# Engineering a minibinder against tRNA-intron lyase

The binder covers a surface of the tRNA-intron lyase from Hepatospora eriocheir where a helix lies beside the edge of a β-sheet. The edge strand offers backbone hydrogen bonds, while hydrophobic side chains line the space between helix and sheet. All structures and binding outcomes described here come from computation, not measurement.

Target sequence: MIDKQNSLKLVKDWIKSNNLYYTDGIKYGMDLLLYLDDPDKVHSTYGLIIYNEQITYEYLIALQRVCASCKKVLLIVKVGENEELEFLSVKRFNNL

Starting sequence of the 72-residue binder: NVKLPVRRKGESFAELLDRSKKMKKDAVEKKGISPEELARIFEKMIAEENPGALVVYMNIKGVEVPIVVDPN

Co-folded model of the target and the binder:
């Protein structure tokens, strides 16, 4: 039962320890934007939300549309009770 | 024989994830299907039956394995 603030702290620590960068994602309806390099030099690659049991399919569909329109991949991060992180990506299937 | 997890009527996203996790655990541990083969099977099923679907990729032992959250 980790609250959202603790979950965000764990995710931010993970991002920093993996030599990645983040900014606030609130303008996109997300928790964070993830960058592979300095945000002053590149666009974000991922839009990230913290998993919770109330996430609806309609919410995922809406966020995926936002991410796709900006050429980002939507990530969901589930923070387990042992503080392990599980990453899920959300995409339209385009196996052509 | 493995079955692609696809959202059901009335099933929440949390319930779909739980069902998918159990089904994948059974496929790997009880049927001996590698995560790589499971991913290949599910991607083939999606390409044939649900092209353009919204999918969530779950990581299993370093392999991304899809499930369907919004079928076409």
């Amino acid at each position: 039962m980790i609250d959202k603030q603790n979950s965000l702290k764990l995710v931010k620590d993970w991002i920093k320890s993996n030599n990645l960068y983040y900014t606030d994602g609130i303008k996109y309806g997300m928790d964070l934007l993830l960058y592979l390099d300095d945000p002053d030099k590149v666009h974000s690659t991922y839009g990230l939300i913290i998993y919770n049991e109330q996430i609806t399919y309609e919410y995922l569909i809406a966020l995926q549309r936002v991410c796709a329109s900006c050429k980002k991949v939507l990530l969901i991060v589930k923070v387990g009770e042992n503080e392990e992180l599980e990453f899920l990506s959300v995409k339209r299937f385009n196996n052509l | 024989n493995v079955k692609l997890p696809v959202r059901r009527k009335g099933e929440s996203f949390a319930e779909l994830l739980d069902r998918s996790k159990k089904m994948k655990k059974d496929a790997v541990e009880k049927k001996g299907i590698s995560p790589e083969e499971l991913a290949r099977i599910f991607e083939k099923m999606i390409a044939e039956e649900n092209p353009g679907a919204l999918v969530v990729y779950m990581n299993i032992k370093g392999v991304e394995v899809p499930i369907v959250v919004d079928p076409n």

The binder's first strand pairs with the target's edge strand from Ser89 to Phe93. Its first helix lies against target Tyr51, Tyr57 and Leu88, and its second meets target Phe93. Each round alters the template, meaning the best design so far, beginning with the starting sequence.

## Round 1: Leu54Gln

Leu54Gln is expected to hurt greatly, so the template stands. From the binder's first strand, leucine touches target Ile61, Gln64, Val90, Lys91 and Arg92, bridging helix and sheet. Glutamine keeps only Gln64 and Val90, and its polar amide probably suits this partly hydrophobic site poorly.

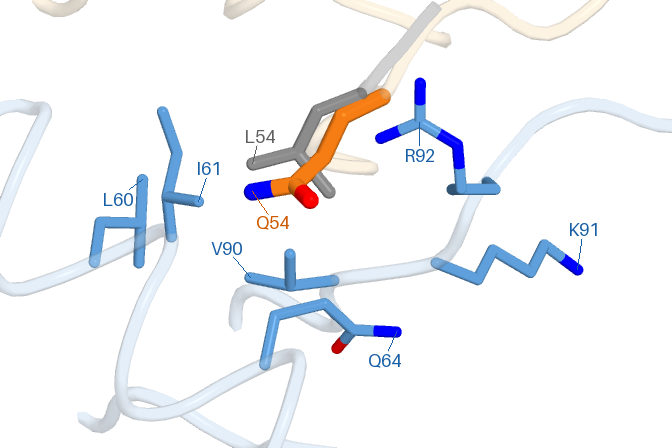
Leu54Gln, with the old side chain in gray, the new in orange, and target residues including Ile61, Gln64 and Val90 in blue. Dashes in these pictures mark polar contacts in a single prediction; the text follows the consensus of the predictions, so the two can differ.

## Round 2: Glu11Lys/Leu17Ile

Glu11Lys/Leu17Ile underperforms badly in silico and is discarded. Binder loop positions 11 and 12 lose their backbone hydrogen bonds to target Tyr57. In the first helix, Ile17 gives up target Tyr51 and only grazes Leu88. New contacts, including a salt bridge from binder Asp18 to target Lys78, evidently do not compensate. Either change could be responsible.

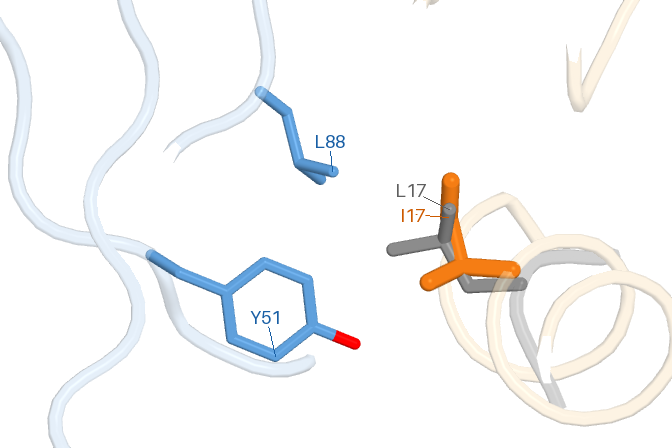
Leu17Ile beside target Tyr51 and Leu88.

## Round 3: Gly52Asp/Ala53Arg

Gly52Asp/Ala53Arg, at the start of the first strand, is expected to hurt and is not kept. Asp52 trades a backbone hydrogen bond to target Arg92 for a salt bridge, while Arg53 preserves the pairing with target Phe93. However, binder Leu54 loses target Lys91, and binder Asp70 loses target Ile61. The lost packing may outweigh the new charge pair.

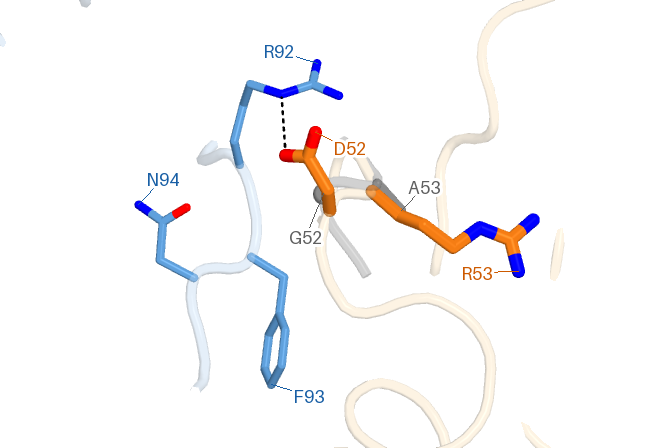
Gly52Asp/Ala53Arg near target Arg92, Phe93 and Asn94.

## Round 4: Tyr57Ser

Tyr57Ser, a change to the binder's own Tyr57, underperforms the template in silico. Serine maintains the strand's backbone hydrogen bond with target Ser89 but no longer rests against target Lys91. An aromatic ring can lie along lysine's hydrocarbon stem, which may explain tyrosine's advantage. Tyrosine stays.

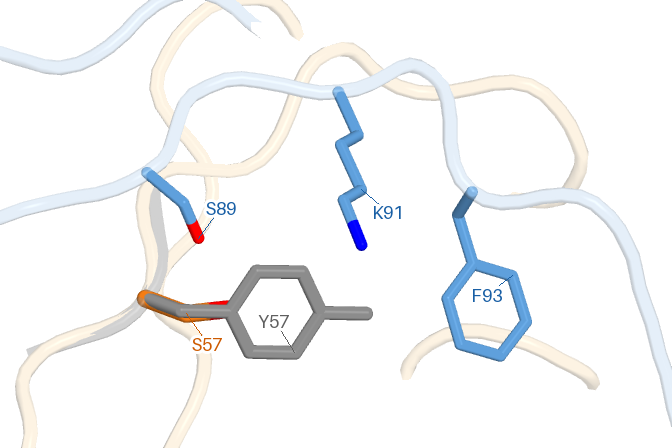
Binder Tyr57Ser opposite target Ser89, Lys91 and Phe93.

## Round 5: Phe13Leu/Ala47Pro

Phe13Leu/Ala47Pro is expected to hurt severely and is dropped. Phe13 reaches from the first helix to target Tyr51, Ile55, Tyr57, Leu60 and Ile76, whereas leucine misses the last two. Pro47 still meets target Phe93, but binder Ala14, Leu16 and Glu43 lose their packing against the target. An underfilled pocket and a proline distorting the second helix are both plausible causes.

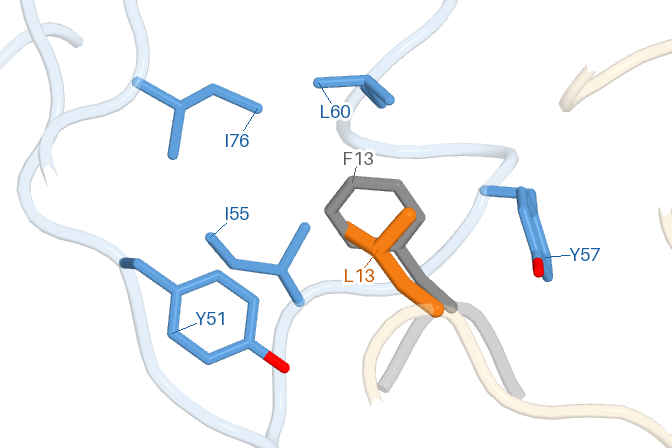
Phe13Leu among target Tyr51, Ile55, Tyr57, Leu60 and Ile76.

## Round 6: Leu16Tyr

Leu16Tyr roughly matches the template in silico and is not adopted. This first-helix position loses most of its contact with target Tyr57. Meanwhile, target Lys78 gains a salt bridge with binder Asp18 and is no longer close to the like charge of binder Lys21. These effects may cancel, or each may be small.

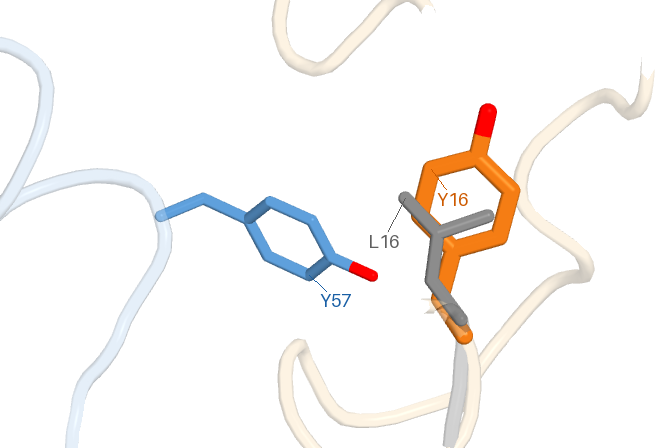
Leu16Tyr next to target Tyr57.

## Round 7: Ile60Val

Ile60Val outperforms the template in silico and replaces it. Neither side chain makes a lasting contact with the target from this first-strand position, so the contacts do not explain the gain.

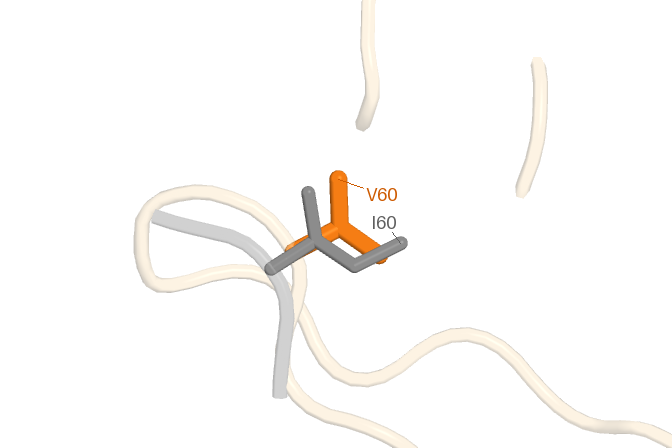
Ile60Val, with no target residue near enough to show.

## Round 8: Asn72Gln

Asn72Gln is expected to make little difference, and the Val60 template stands. At the binder's C-terminus, asparagine has no stable partner on the target, and the longer glutamine merely brushes target Arg92.

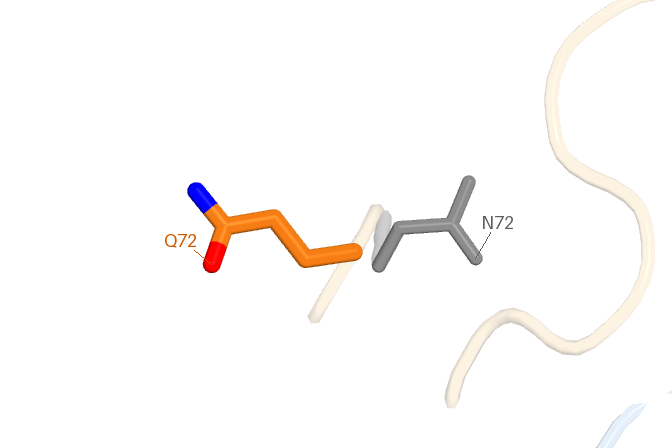
Asn72Gln, with no target residue within drawing range.

## Round 9: Val56Ile/Val60Ile

Val56Ile/Val60Ile underperforms in silico by a wide margin and is rejected. Like valine, Ile56 sits against target Leu88 and Val90, and position 60 remains off the interface. The pair undoes the gain at position 60, and the extra bulk at 56 may also crowd the paired strands, although the contacts reveal no cause.

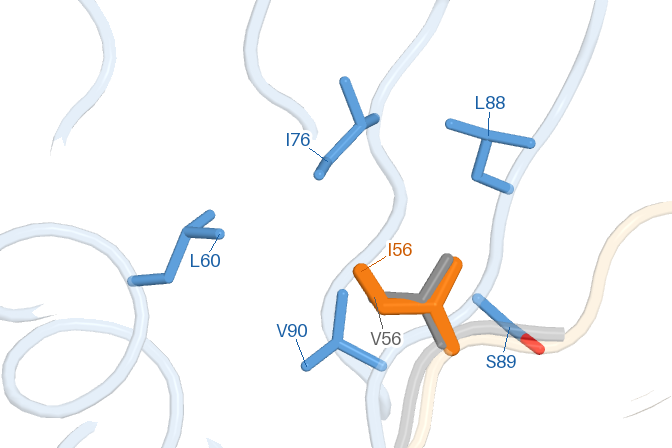
Val56Ile facing target Leu60, Ile76, Leu88 and Val90.

## Round 10: Val56Leu/Tyr57Phe

Val56Leu/Tyr57Phe is expected to hurt, leaving the template as it is. Leu56 retains target Leu88 and Val90. Phe57 keeps the backbone bond to target Ser89, but its packing shifts from target Lys91 to Leu96. Losing Lys91 echoes Tyr57Ser, though the larger side chain at 56 could matter too.

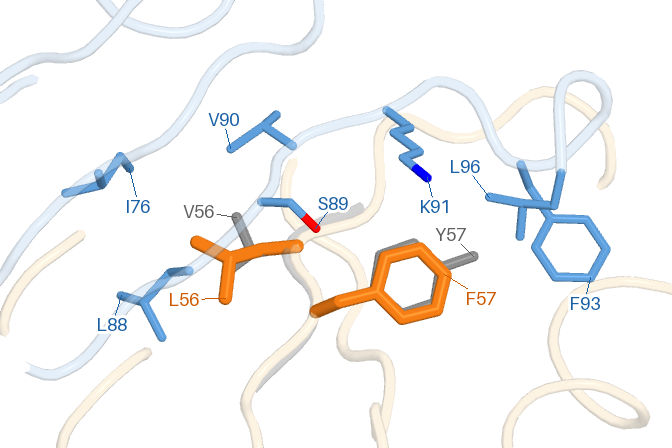
Val56Leu/Tyr57Phe with target Leu88, Val90, Lys91 and Leu96.

## Round 11: Phe13Val/Lys21Val

In silico, Phe13Val/Lys21Val underperforms and is set aside. Val13 keeps target Ile55, Tyr57 and Leu60 and adds Thr56, but loses Tyr51, Ile76 and the backbone bond to Tyr57. Further along the helix, Val21 removes both a salt bridge to target Glu86 and a possible repulsion from target Lys78. Poorer pocket filling is a likely contributor, but cannot be separated from the change in charge.

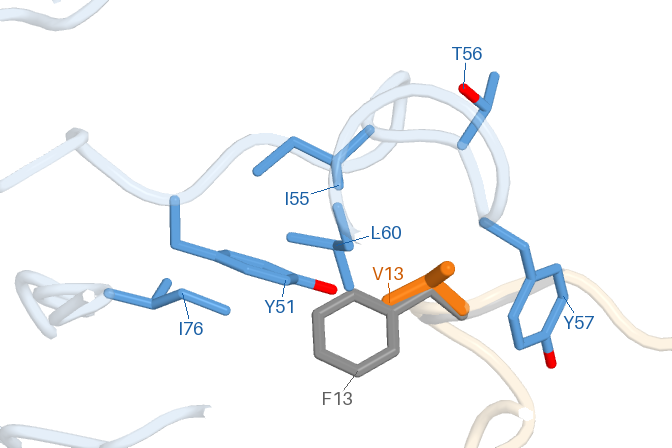
Phe13Val amid target Tyr51, Ile55, Thr56, Tyr57, Leu60 and Ile76.

## Round 12: Glu11Trp

Glu11Trp is expected to hurt, so glutamate remains. The loop's backbone hydrogen bond to target Tyr57 survives, leaving the result unexplained by contacts. The large ring finds no new partner on the target to offset any cost of placing it there.

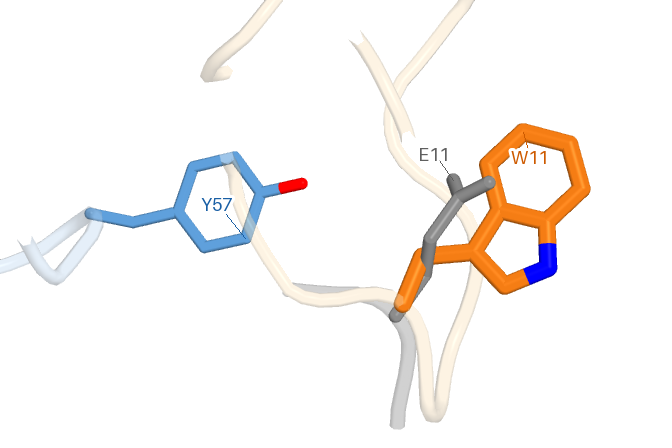
Glu11Trp near target Tyr57.

## Round 13: Leu17Ala/Val55Ile

Leu17Ala/Val55Ile strongly underperforms in silico and is not carried forward. The short alanine loses target Tyr51 and Leu88. On the first strand, Ile55 keeps its backbone pairing with target Lys91 and adds contact with target Phe93. The lost Leu17 packing is the likelier cause, given round 2, but neither round isolates it.

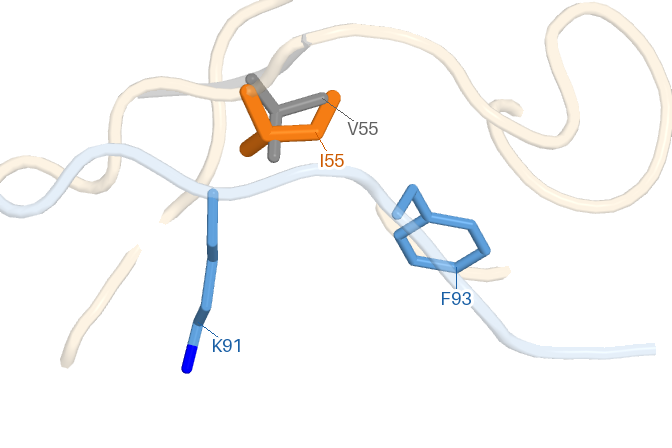
Val55Ile beside target Lys91 and Phe93.

## Round 14: Val69Ile

Val69Ile performs about as well as the template in silico, and valine is retained. From the second strand, isoleucine keeps target Tyr57 and also reaches target Leu60. An added hydrophobic contact therefore need not improve predicted binding.

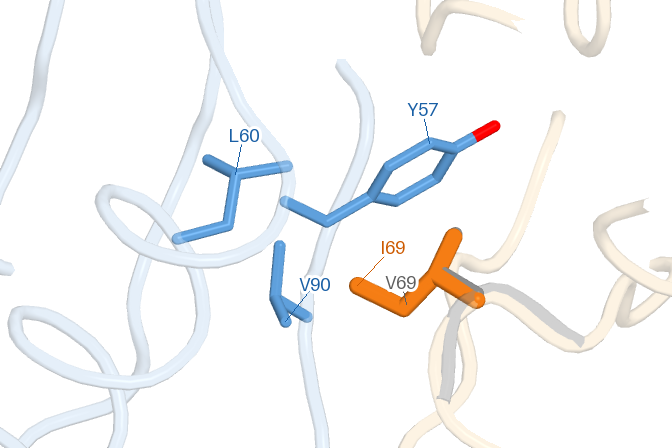
Val69Ile with target Tyr57, Leu60 and Val90.

## Round 15: Leu4Pro/Lys24Ile

Leu4Pro/Lys24Ile is expected to help, and both changes join Val60 in the template. Neither position holds a contact with the target before or after, so any explanation is indirect. Proline might stiffen the N-terminal loop, or isoleucine might improve packing around the first helix.

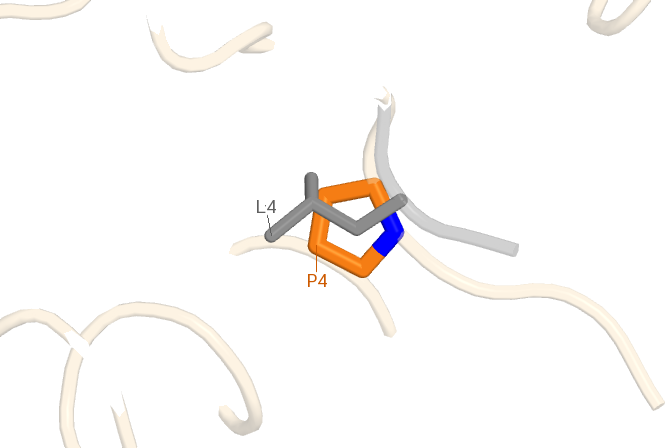
Leu4Pro, with no target residue close enough to appear.

## Round 16: Leu16Ile

Leu16Ile is expected to be roughly neutral and is not taken up. Contact with target Tyr57 fades, and binder Ala14 loses target Glu53. Together with Leu16Tyr, this suggests that close packing from position 16 is dispensable.

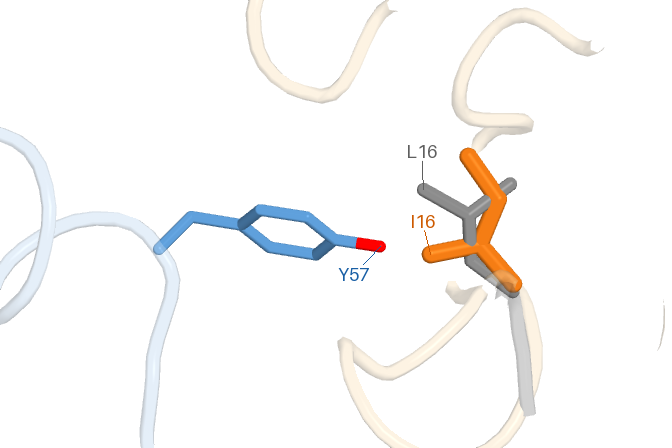
Leu16Ile alongside target Tyr57.

## Round 17: Glu11Asp/Leu54Gln

Glu11Asp/Leu54Gln underperforms heavily in silico, and the template holds. Gln54 keeps target Ile61 and Val90 but loses Gln64, Lys91 and Arg92. Binder positions 11 and 13 also lose their backbone bonds to target Tyr57. Round 1 suggests that Leu54Gln alone could account for the drop, so the share of Asp11 is unknown.

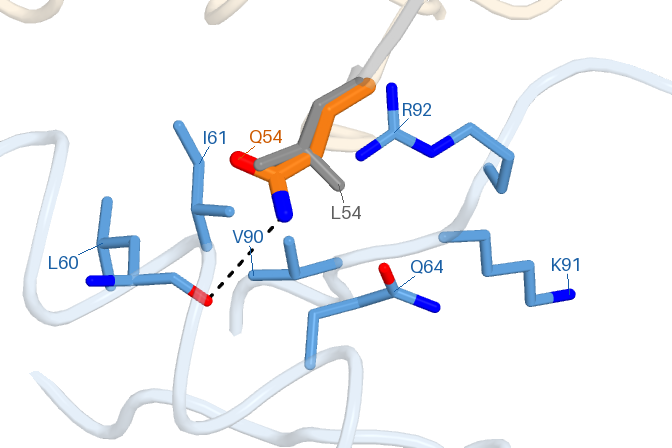
Leu54Gln surrounded by target Ile61, Gln64, Val90, Lys91 and Arg92.

## Round 18: Asp70Ala

Asp70Ala comes out about level in silico, so the template is unchanged. This second-strand position loses its salt bridge to target Arg92 and most of its contact with target Ile61, while binder Leu54 loses target Lys91. The salt bridge appears to contribute little, as is common when water competes for both charges.

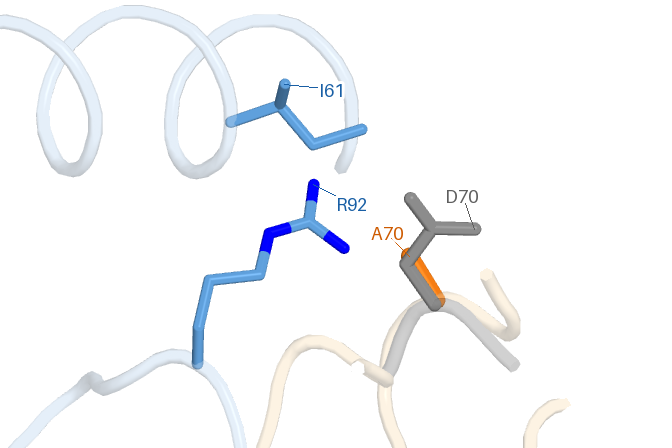
Asp70Ala near target Ile61 and Arg92.

## The final design: Leu4Pro/Lys24Ile/Ile60Val

The best design carries Leu4Pro/Lys24Ile/Ile60Val and far outperforms the start in silico. Its interface is confidently predicted and nearly unchanged, with all three changes lying outside it.

Final sequence: NVKPPVRRKGESFAELLDRSKKMIKDAVEKKGISPEELARIFEKMIAEENPGALVVYMNVKGVEVPIVVDPN

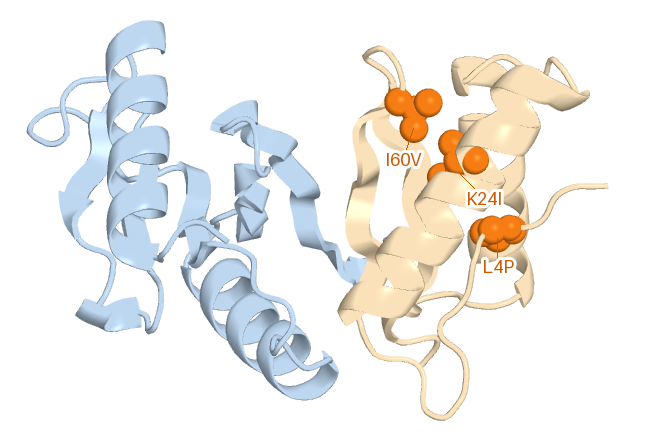
The final complex, with the target in pale blue, the binder in pale orange, and side chains that differ from the start as orange spheres.

## What this target wants from a binder

The predictions favor a strand paired with target Ser89, Lys91 and Phe93, supported by well-fitted hydrophobic side chains. The clearest evidence is for leucine at binder position 54, between the target's helix and sheet, and tyrosine at binder position 57, against target Lys91. Paired changes suggest, less firmly, keeping the binder's aromatic Phe13 in the hydrophobic pocket, Leu17 against target Tyr51 and Leu88, and a compact Val56 over target Leu88 and Val90. The favored designs also retain Glu11 and the loop's backbone bonds to target Tyr57.

The models argue against a polar residue at binder position 54, a small one at 57 and tryptophan at 11. More tentatively, they disfavor shrinking 13 or 17, enlarging 56, charging 52 and 53, and placing proline in the second helix. Positions 16, 69, 70 and 72 tolerate the changes tried without benefit. The predicted gains come from preserving the interface while placing Val60 and the Pro4/Ile24 pair away from it.